A binding site on the side of a helix poses an awkward chemical problem: its hydrophobic side chains sit among charged and polar ones, so a binder has to cover the first kind without leaving the second buried and unpaired. The target here was a sequence from the Clostridium RNA polymerase subunit sigma-70, possibly a single domain of it, and the binder was a nanobody. All the structures were computed, and every change in binding described here is a prediction rather than a measurement.

Target sequence: MGEIKNKFELYRERKCKIANKKIEIESLILSGIKQNDSRIESLRLEIIELENENKRIDNILTLLPEKEYKVVKLVLIDGKDKKKVAGEIDRTERQINRILNNAAKKIIL

Starting nanobody: EVQLVESGGGLVQTGDSLRLSCAASGSISSISAVAWFRQAPGKQRELVARVLSSGSISYADFAKVRFTISRDTAKQTVYLQMSSLRPEDTAVYYCAVVVDLTLYWGQGTQVTVSS

Modelled complex:
Amino acid sequence: MGEIKNKFELYRERKCKIANKKIEIESLILSGIKQNDSRIESLRLEIIELENENKRIDNILTLLPEKEYKVVKLVLIDGKDKKKVAGEIDRTERQINRILNNAAKKIIL
Amino acid sequence: EVQLVESGGGLVQTGDSLRLSCAASGSISSISAVAWFRQAPGKQRELVARVLSSGSISYADFAKVRFTISRDTAKQTVYLQMSSLRPEDTAVYYCAVVVDLTLYWGQGTQVTVSS
């Protein structure tokens, strides 16, 4: 369980880096920098690399049953508090932990 | 789809403060980043500040001291607190968000700072 939480922490960090780089590209374009500027091209390549690093986890997520995916998405991908997620889907924190543990057993990371 | 509504702009005097708001609605469960941009008359749109879902915040050099970006995740609202306003801060201020790797724009709110 701890190892899977660490993998999803990196996954979320890469999603944030991608978003930040997209904002930086937009800012450069709006300031008049041309699409083929080396800085913009470098940022696009960095985004592709980060997306590729996340692709393995994206592929694993397609293997989860829908109810397990929903909890994994809310807690591990979106980073929501387990107590809030439990309330949103009408479950206890204990049930959330059980679902996450079952999903972890199915994810061979 | 995501809809953004900016508010809080207006006419103020040099030295005044304003707080801009950006309310997000629609498919917003996965907002990765929020940013403020501005466009002064006759100038190109420029980044003012951004906040990532990680909590990381950054500012343009002109904004570092006088402006503060914050968010209220419960209300899905982002704020730009602007202090010590100057005439050169006169611009339309735009909110932008990244949802599912797509960047969305608001319509903007006018800020006018008189001397």
């Amino acid at each position: 369980m701890g190892e899977i939480k660490n993998k999803f922490e990196l996954y979320r960090e890469r999603k944030c880096k991608i978003a930040n780089k997209k904002i930086e590209i937009e800012s450069l374009i709006l300031s008049g920098i041309k699409q083929n500027d080396s800085r913009i091209e470098s940022l696009r390549l960095e985004i592709i690399e980060l997306e590729n690093e996340n692709k393995r986890i994206d592929n694993i997520l397609t293997l989860l049953p829908e109810k397990e995916y929903k909890v994994v998405k809310l807690v591990l991908i979106d980073g929501k508090d387990k107590k809030k997620v439990a309330g949103e889907i009408d479950r206890t924190e204990r049930q959330i932990n059980r679902i996450l543990n079952n999903a972890a057993k199915k994810i061979i990371l | 789809e995501v809809q953004l509504v900016e508010s809080g702009g207006g006419l103020v005097q040099t030295g005044d403060s304003l707080r801009l708001s950006c309310a997000a609605s629609g498919s917003i469960s996965s907002i990765s980043a929020v940013a403020w941009f501005r466009q002064a008359p006759g100038k190109q749109r420029e980044l003012v500040a951004r906040v990532l879902s990680s909590g990381s915040i950054s500012y343009a050099d002109f904004a570092k001291v006088r402006f503060t970006i914050s968010r209220d995740t419960a209300k899905q609202t982002v704020y730009l607190q602007m202090s010590s306003l100057r005439p050169e801060d006169t611009a339309v201020y735009y909110c932008a968000v990244v949802v599912d790797l797509t960047l969305y724009w608001g319509q903007g709110t006018q800020v006018t700072v008189s001397s």

Numbering runs sequentially along each chain, with no antibody scheme. In the starting model, the nanobody's A35, V98 and L103 gathered around target I23, with V98 also reaching A19 and L103 reaching E26. Framework residues F37, Q44, R45 and W105 covered the target's stretch from E26 to G32. In CDR2, R50 and L52 met target N20, R50 through a hydrogen bond. In CDR3, L101 lay against target I18, and its backbone hydrogen-bonded to target K22.

Every substitution below was in the nanobody. Each mutant was built from and compared with the reference, meaning the best design up to that point, initially the starting sequence.

I28→V/A33→G/V98→Y was predicted to impair binding severely, and no reliable pose emerged. V98 had rested on target A19 and I23, where a tyrosine ring may have been too large. Glycine could also have loosened CDR1 at position 33, which had grazed the same pair. I28 had made no steady contact.

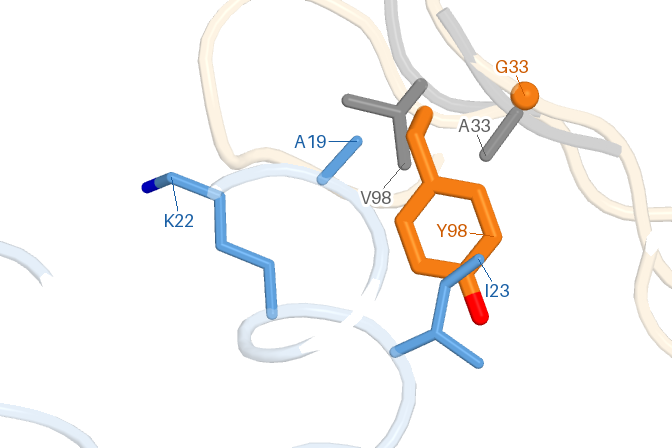
V98→Y and A33→G laid onto the reference pose near target A19, K22 and I23, with old side chains gray, new ones orange and target residues blue. Only one of the repeated predictions is pictured each time, with dashes for its possible hydrogen bonds; the text follows the consensus of the predictions, so the two can differ.

R50→T/L103→K left predicted binding essentially unchanged, although the nanobody docked differently. The short threonine lost the arginine's hydrogen bond to target N20. K103 left target I23 and E26 to lie along I29 and L30, hydrogen-bonding to the I29 backbone. The new contacts may have offset the lost ones, and the starting design remained the reference.

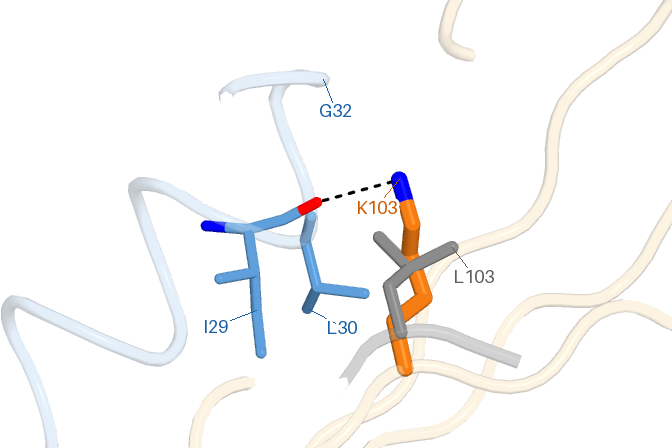
L103→K near target I29, L30 and G32, with the old binder laid onto the new pose.

I28→L/S30→T/L52→D was computed to be strongly favorable. Where I28 had found no steady partner, L28 nestled against target L74 and E88 and made a backbone hydrogen bond to K80. T30 settled against target D78, which serine had only brushed. D52 kept the contact with target N20, reached C16 as well, and added a hydrogen bond to N20, whose amide is a natural donor for a carboxylate.

Unchanged nanobody residues gained too: A33 now rested on target A19, R50 lay against I23, and D100 formed a salt bridge with K73. Engaging this second patch of the target plausibly explained much of the gain, though no single substitution could be credited. This mutant became the reference, carrying L28, T30 and D52 forward.

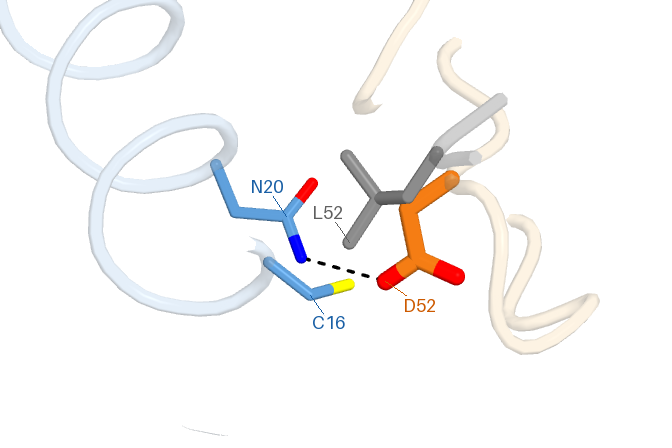
L52→D beside target C16 and N20.

V98→G/L101→R was predicted to destabilize the complex greatly, leaving no dependable pose. Glycine removed the side chain that covered target A19 and I23. L101 had lain against target K15 and I18, with its backbone bonded to K22, so arginine would have put a positive charge near two lysines. Either change could have been costly.

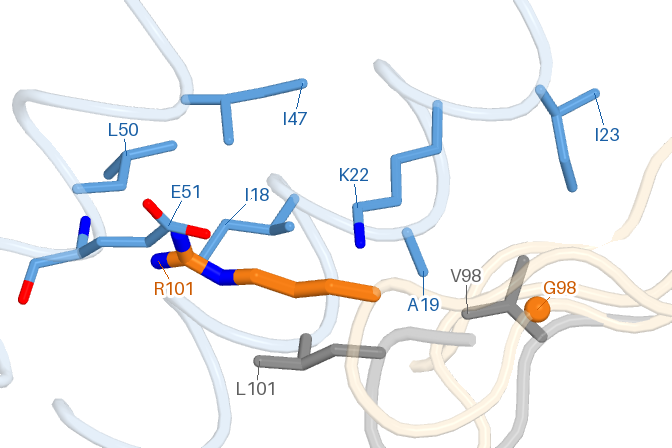
L101→R and V98→G laid onto the reference pose near target I18, A19, K22 and I23.

T30→R/A33→G was far inferior by the score and could not be placed with confidence. Arginine might have seemed a good partner for target D78, against which T30 sat, but that aspartate had lysines for neighbors and perhaps little room for a long cation. Glycine also took away the methyl group that touched target A19.

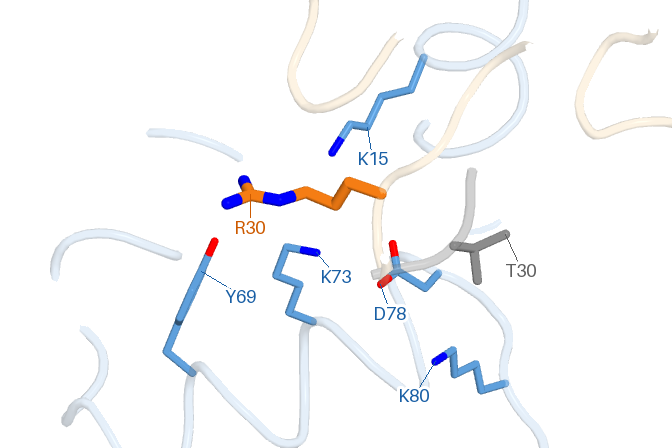
T30→R laid onto the reference pose near target K15, K73, D78 and K80.

For S29→G/L103→F, the computed effect was unfavorable. F103 touched target I23 and E26 just as leucine had, but G29 had no hydroxyl to keep the serine's hydrogen bond to target K73. The L28 backbone bond, the T30 contact and the D100 salt bridge disappeared too, while nanobody L47 picked up target I23. The pattern suggested that a more flexible CDR1 held the second patch less well.

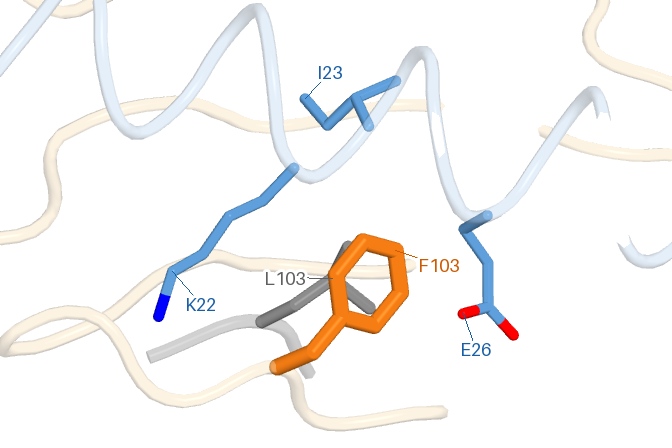
L103→F beside target K22, I23 and E26.

V34→I/S53→T was predicted to impair binding. Before and after, these positions only skimmed target I23 and C16, respectively. Yet S29 and D100 both let go of target K73, and L28 lost its backbone bond to K80, against a single gain of nanobody L47 on target S27. The extra bulk may have shifted the loops indirectly.

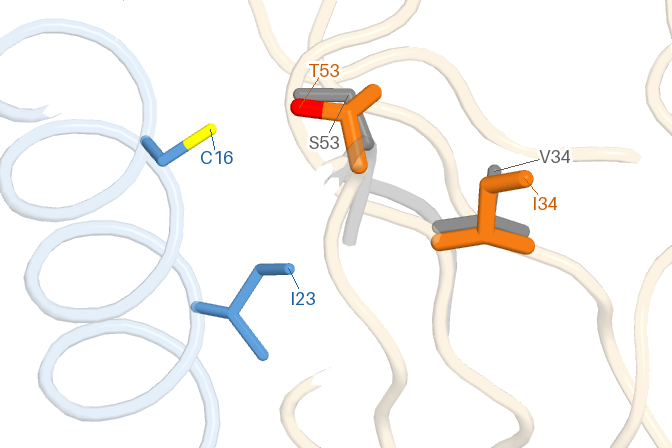
S53→T and V34→I near target C16 and I23.

T30→S/D52→N was computed to be highly unfavorable, with no trustworthy pose. Serine lacked the methyl group that probably helped T30 sit against target D78. Asparagine kept the size of D52 but gave up its charge, which may have weakened the pairing with target N20. Without a pose, it was unclear why such modest changes cost so much.

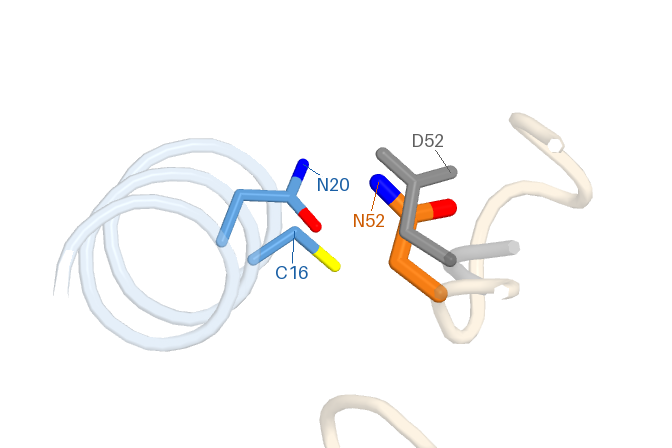
D52→N beside target C16 and N20.

With L28→F/S29→R/L101→V, a large destabilization of the complex was predicted. F28 lost the leucine's contacts with target L74, E88 and K80 and only brushed K73, while R29 lost the hydrogen bond to K73. The shorter V101 retained target I18 and K22 but no longer reached K15. D100 switched its salt bridge from target K73 to K15 and moved away from the like-charged D78, and T30 traded its snug contact with D78 for a hydrogen bond. These new polar pairings apparently did not make up for the lost CDR1 contacts.

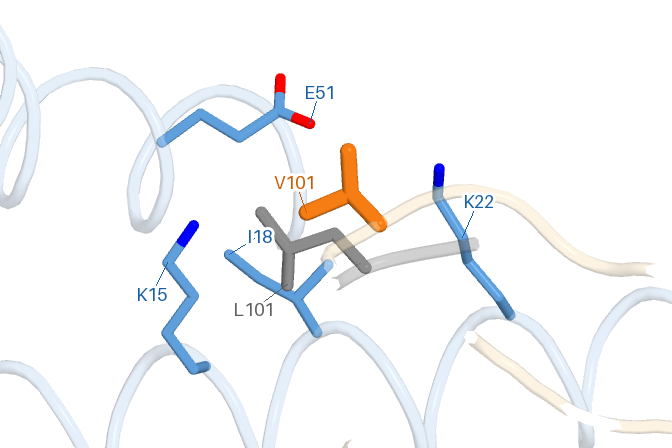
L101→V near target K15, I18 and K22.

V34→R/V98→W/L101→W was predicted to impair binding drastically, and the model found no convincing pose. Two indole rings replaced aliphatic side chains that had fitted against the target helix from K15 to I23, and arginine replaced a valine that probably faced into the nanobody's core. Crowding and a buried charge were both plausible causes.

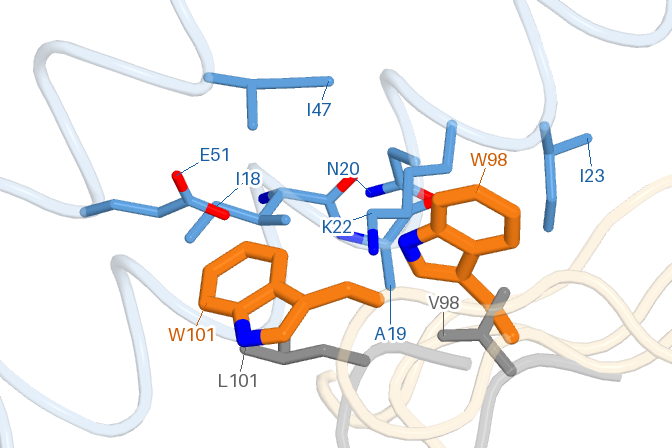
L101→W and V98→W laid onto the reference pose near target I18, A19, K22 and I23.

By the score, T30→D/R50→A/S54→K was greatly inferior. D30 made only glancing contact with target D78, as might be expected of two carboxylates, and A50 scarcely reached target I23, which the long arginine had covered. K54 gained a contact with target C16 that serine had only approached. However, S29 and D100 both lost target K73, even though D100 also escaped its closeness to D78.

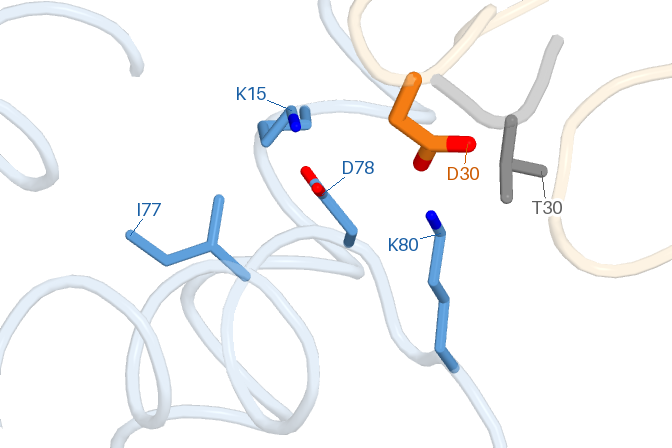
T30→D near target K15, D78 and K80.

L28→I/V34→A/D52→I was predicted to destabilize the complex. I28 kept target L74 and the backbone bond to K80 but lost E88, suggesting that the position of the side-chain branch mattered. I52 still touched target N20 but could not hydrogen-bond to it, and it lost C16. Position 34 stayed at the fringe of target I23.

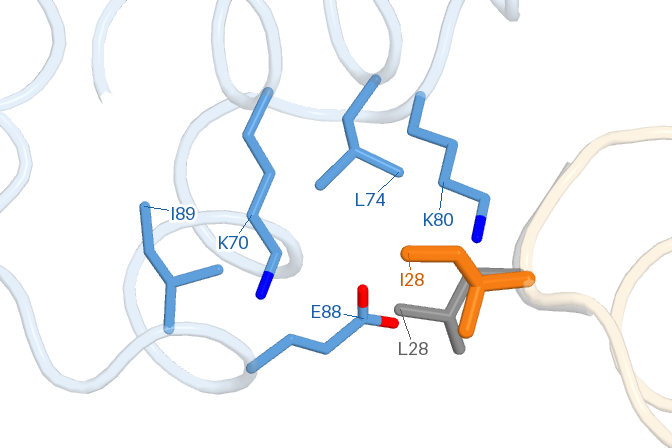
L28→I near target L74, K80, E88 and I89.

V34→A/V98→I was predicted to improve binding. I98 covered target A19 and I23 as valine had, A34 remained marginal to I23, and nanobody L103 actually lost its contact with I23, so the contacts alone did not explain the gain. One extra carbon at position 98 may have filled the space over the helix better. The appearance of V34→A in the previous mutant too suggested that the loss there came from its companions. This mutant became the reference, adding A34 and I98.

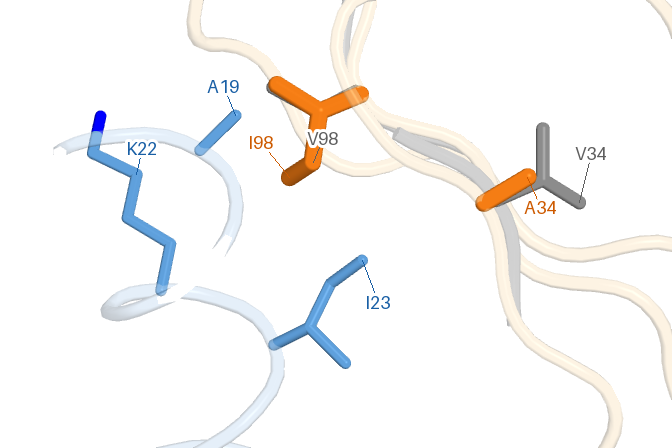
V98→I and V34→A near target A19, K22 and I23.

L101→E/L103→F was inferior by the score. E101 formed a salt bridge with target K15 and kept the backbone bond to K22, but gave up the leucine's contact with I18. F103 held target E26 and regained I23. An exposed salt bridge often yields little once the cost of shedding water is paid, so it may have been a poor trade for hydrophobic contact. Phenylalanine at 103 had also featured in an earlier setback and could have contributed.

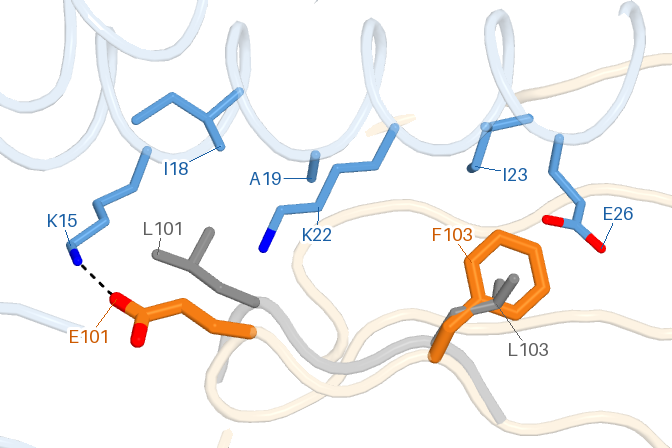
L101→E and L103→F near target K15, I18, K22, I23 and E26.

A33→Y/R50→N was computed to be very unfavorable and yielded no credible pose. A33 had sat directly against target A19, which probably left no space for a ring. Asparagine was also much shorter than the arginine that had stretched across to target I23.

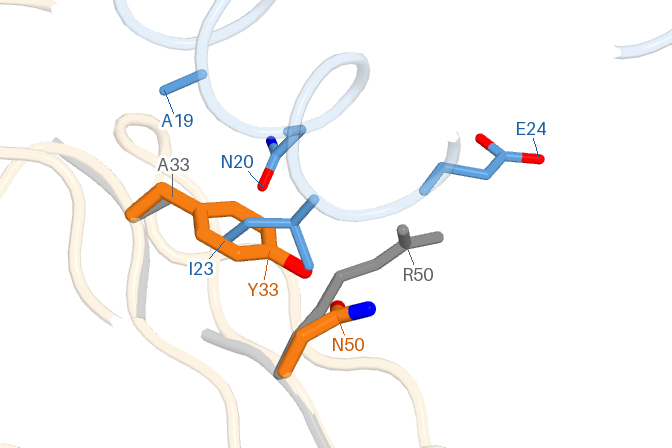
A33→Y and R50→N laid onto the reference pose near target A19, N20, I23 and E24.

A steep loss of binding was predicted for R50→P/D52→N/D100→E. P50 lost target I23, and proline may also have distorted its strand. N52 hardly touched target N20, losing both the aspartate's hydrogen bond and its contact with C16, while nanobody L28 slipped off target E88. E100 preserved the salt bridge with target K73 and no longer sat close to D78, which pointed to the CDR2 changes as the likelier cause.

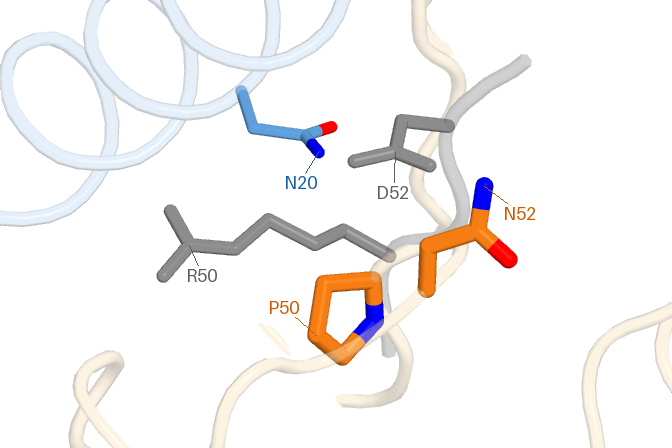
D52→N and R50→P near target N20, with the old binder laid onto the new pose.

L28→I/A33→S was predicted to destabilize the complex substantially, and the nanobody adopted a different pose. I28 had no steady partner, and S33 left target A19 for target L45 and E49. Since I28 had kept most of its contacts in an earlier mutant, a hydroxyl at the tight, nonpolar A19 contact was a reasonable suspect, though it was never tested alone.

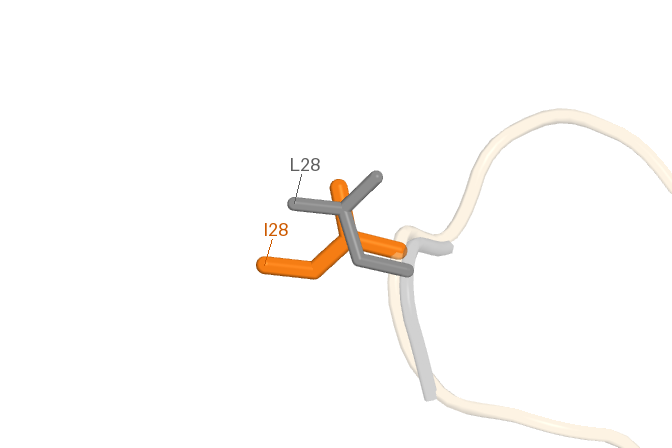
L28→I with the old binder laid onto the new pose, and no target residue close enough to be drawn.

L28→Y/D52→F/L103→Y was computed to be strongly unfavorable, with no pose that could be trusted. Rings replaced the leucine against target L74 and E88, the aspartate at C16 and N20, and the leucine against E26. Phenylalanine could not reproduce the hydrogen bond to N20, and the combined bulk may have kept the surfaces apart.

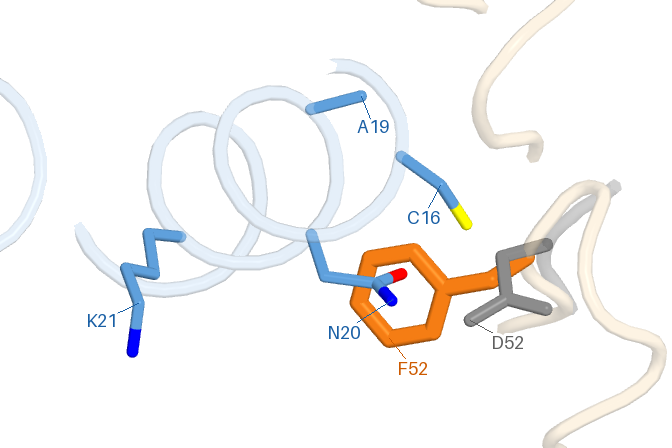
D52→F laid onto the reference pose near target C16, A19, N20 and K21.

The best design overall was therefore the start plus I28→L/S30→T/V34→A/L52→D/V98→I. It was far superior to the starting nanobody by the score, although its predicted interface carried only moderate confidence.

Final nanobody: EVQLVESGGGLVQTGDSLRLSCAASGSLSTISAAAWFRQAPGKQRELVARVDSSGSISYADFAKVRFTISRDTAKQTVYLQMSSLRPEDTAVYYCAVIVDLTLYWGQGTQVTVSS

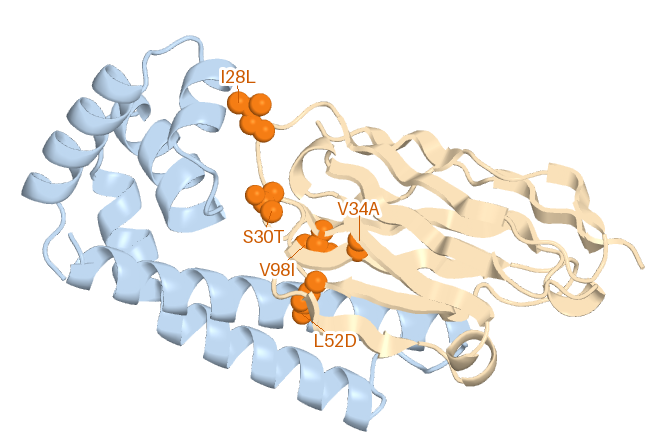
The whole final complex, with the target pale blue, the binder pale orange and the side chains that differ from the start as orange spheres.

Because substitutions always came in groups, the preferences at individual positions remained inferences. On the main target helix, the predictions favored closely fitted aliphatic side chains: nanobody A33 on target A19, A35 on I23, I98 across both, and L101 on K15 and I18 with its backbone bonded to K22. They also favored the long R50 reaching target I23 and D52 hydrogen-bonding to N20. Nanobody L103 and the unvaried F37, Q44, R45 and W105 covered the target from E26 to S31.

At the second patch, the predictions favored nanobody L28 against target L74 and E88, T30 against D78, and both S29 and D100 paired with K73. They disfavored mutants carrying aromatic rings at nanobody positions 28, 33, 52, 98, 101 or 103, glycine at 29, 33 or 98, a charge at 30 or 101, added bulk at 34, or any replacement tried for A33 or D52.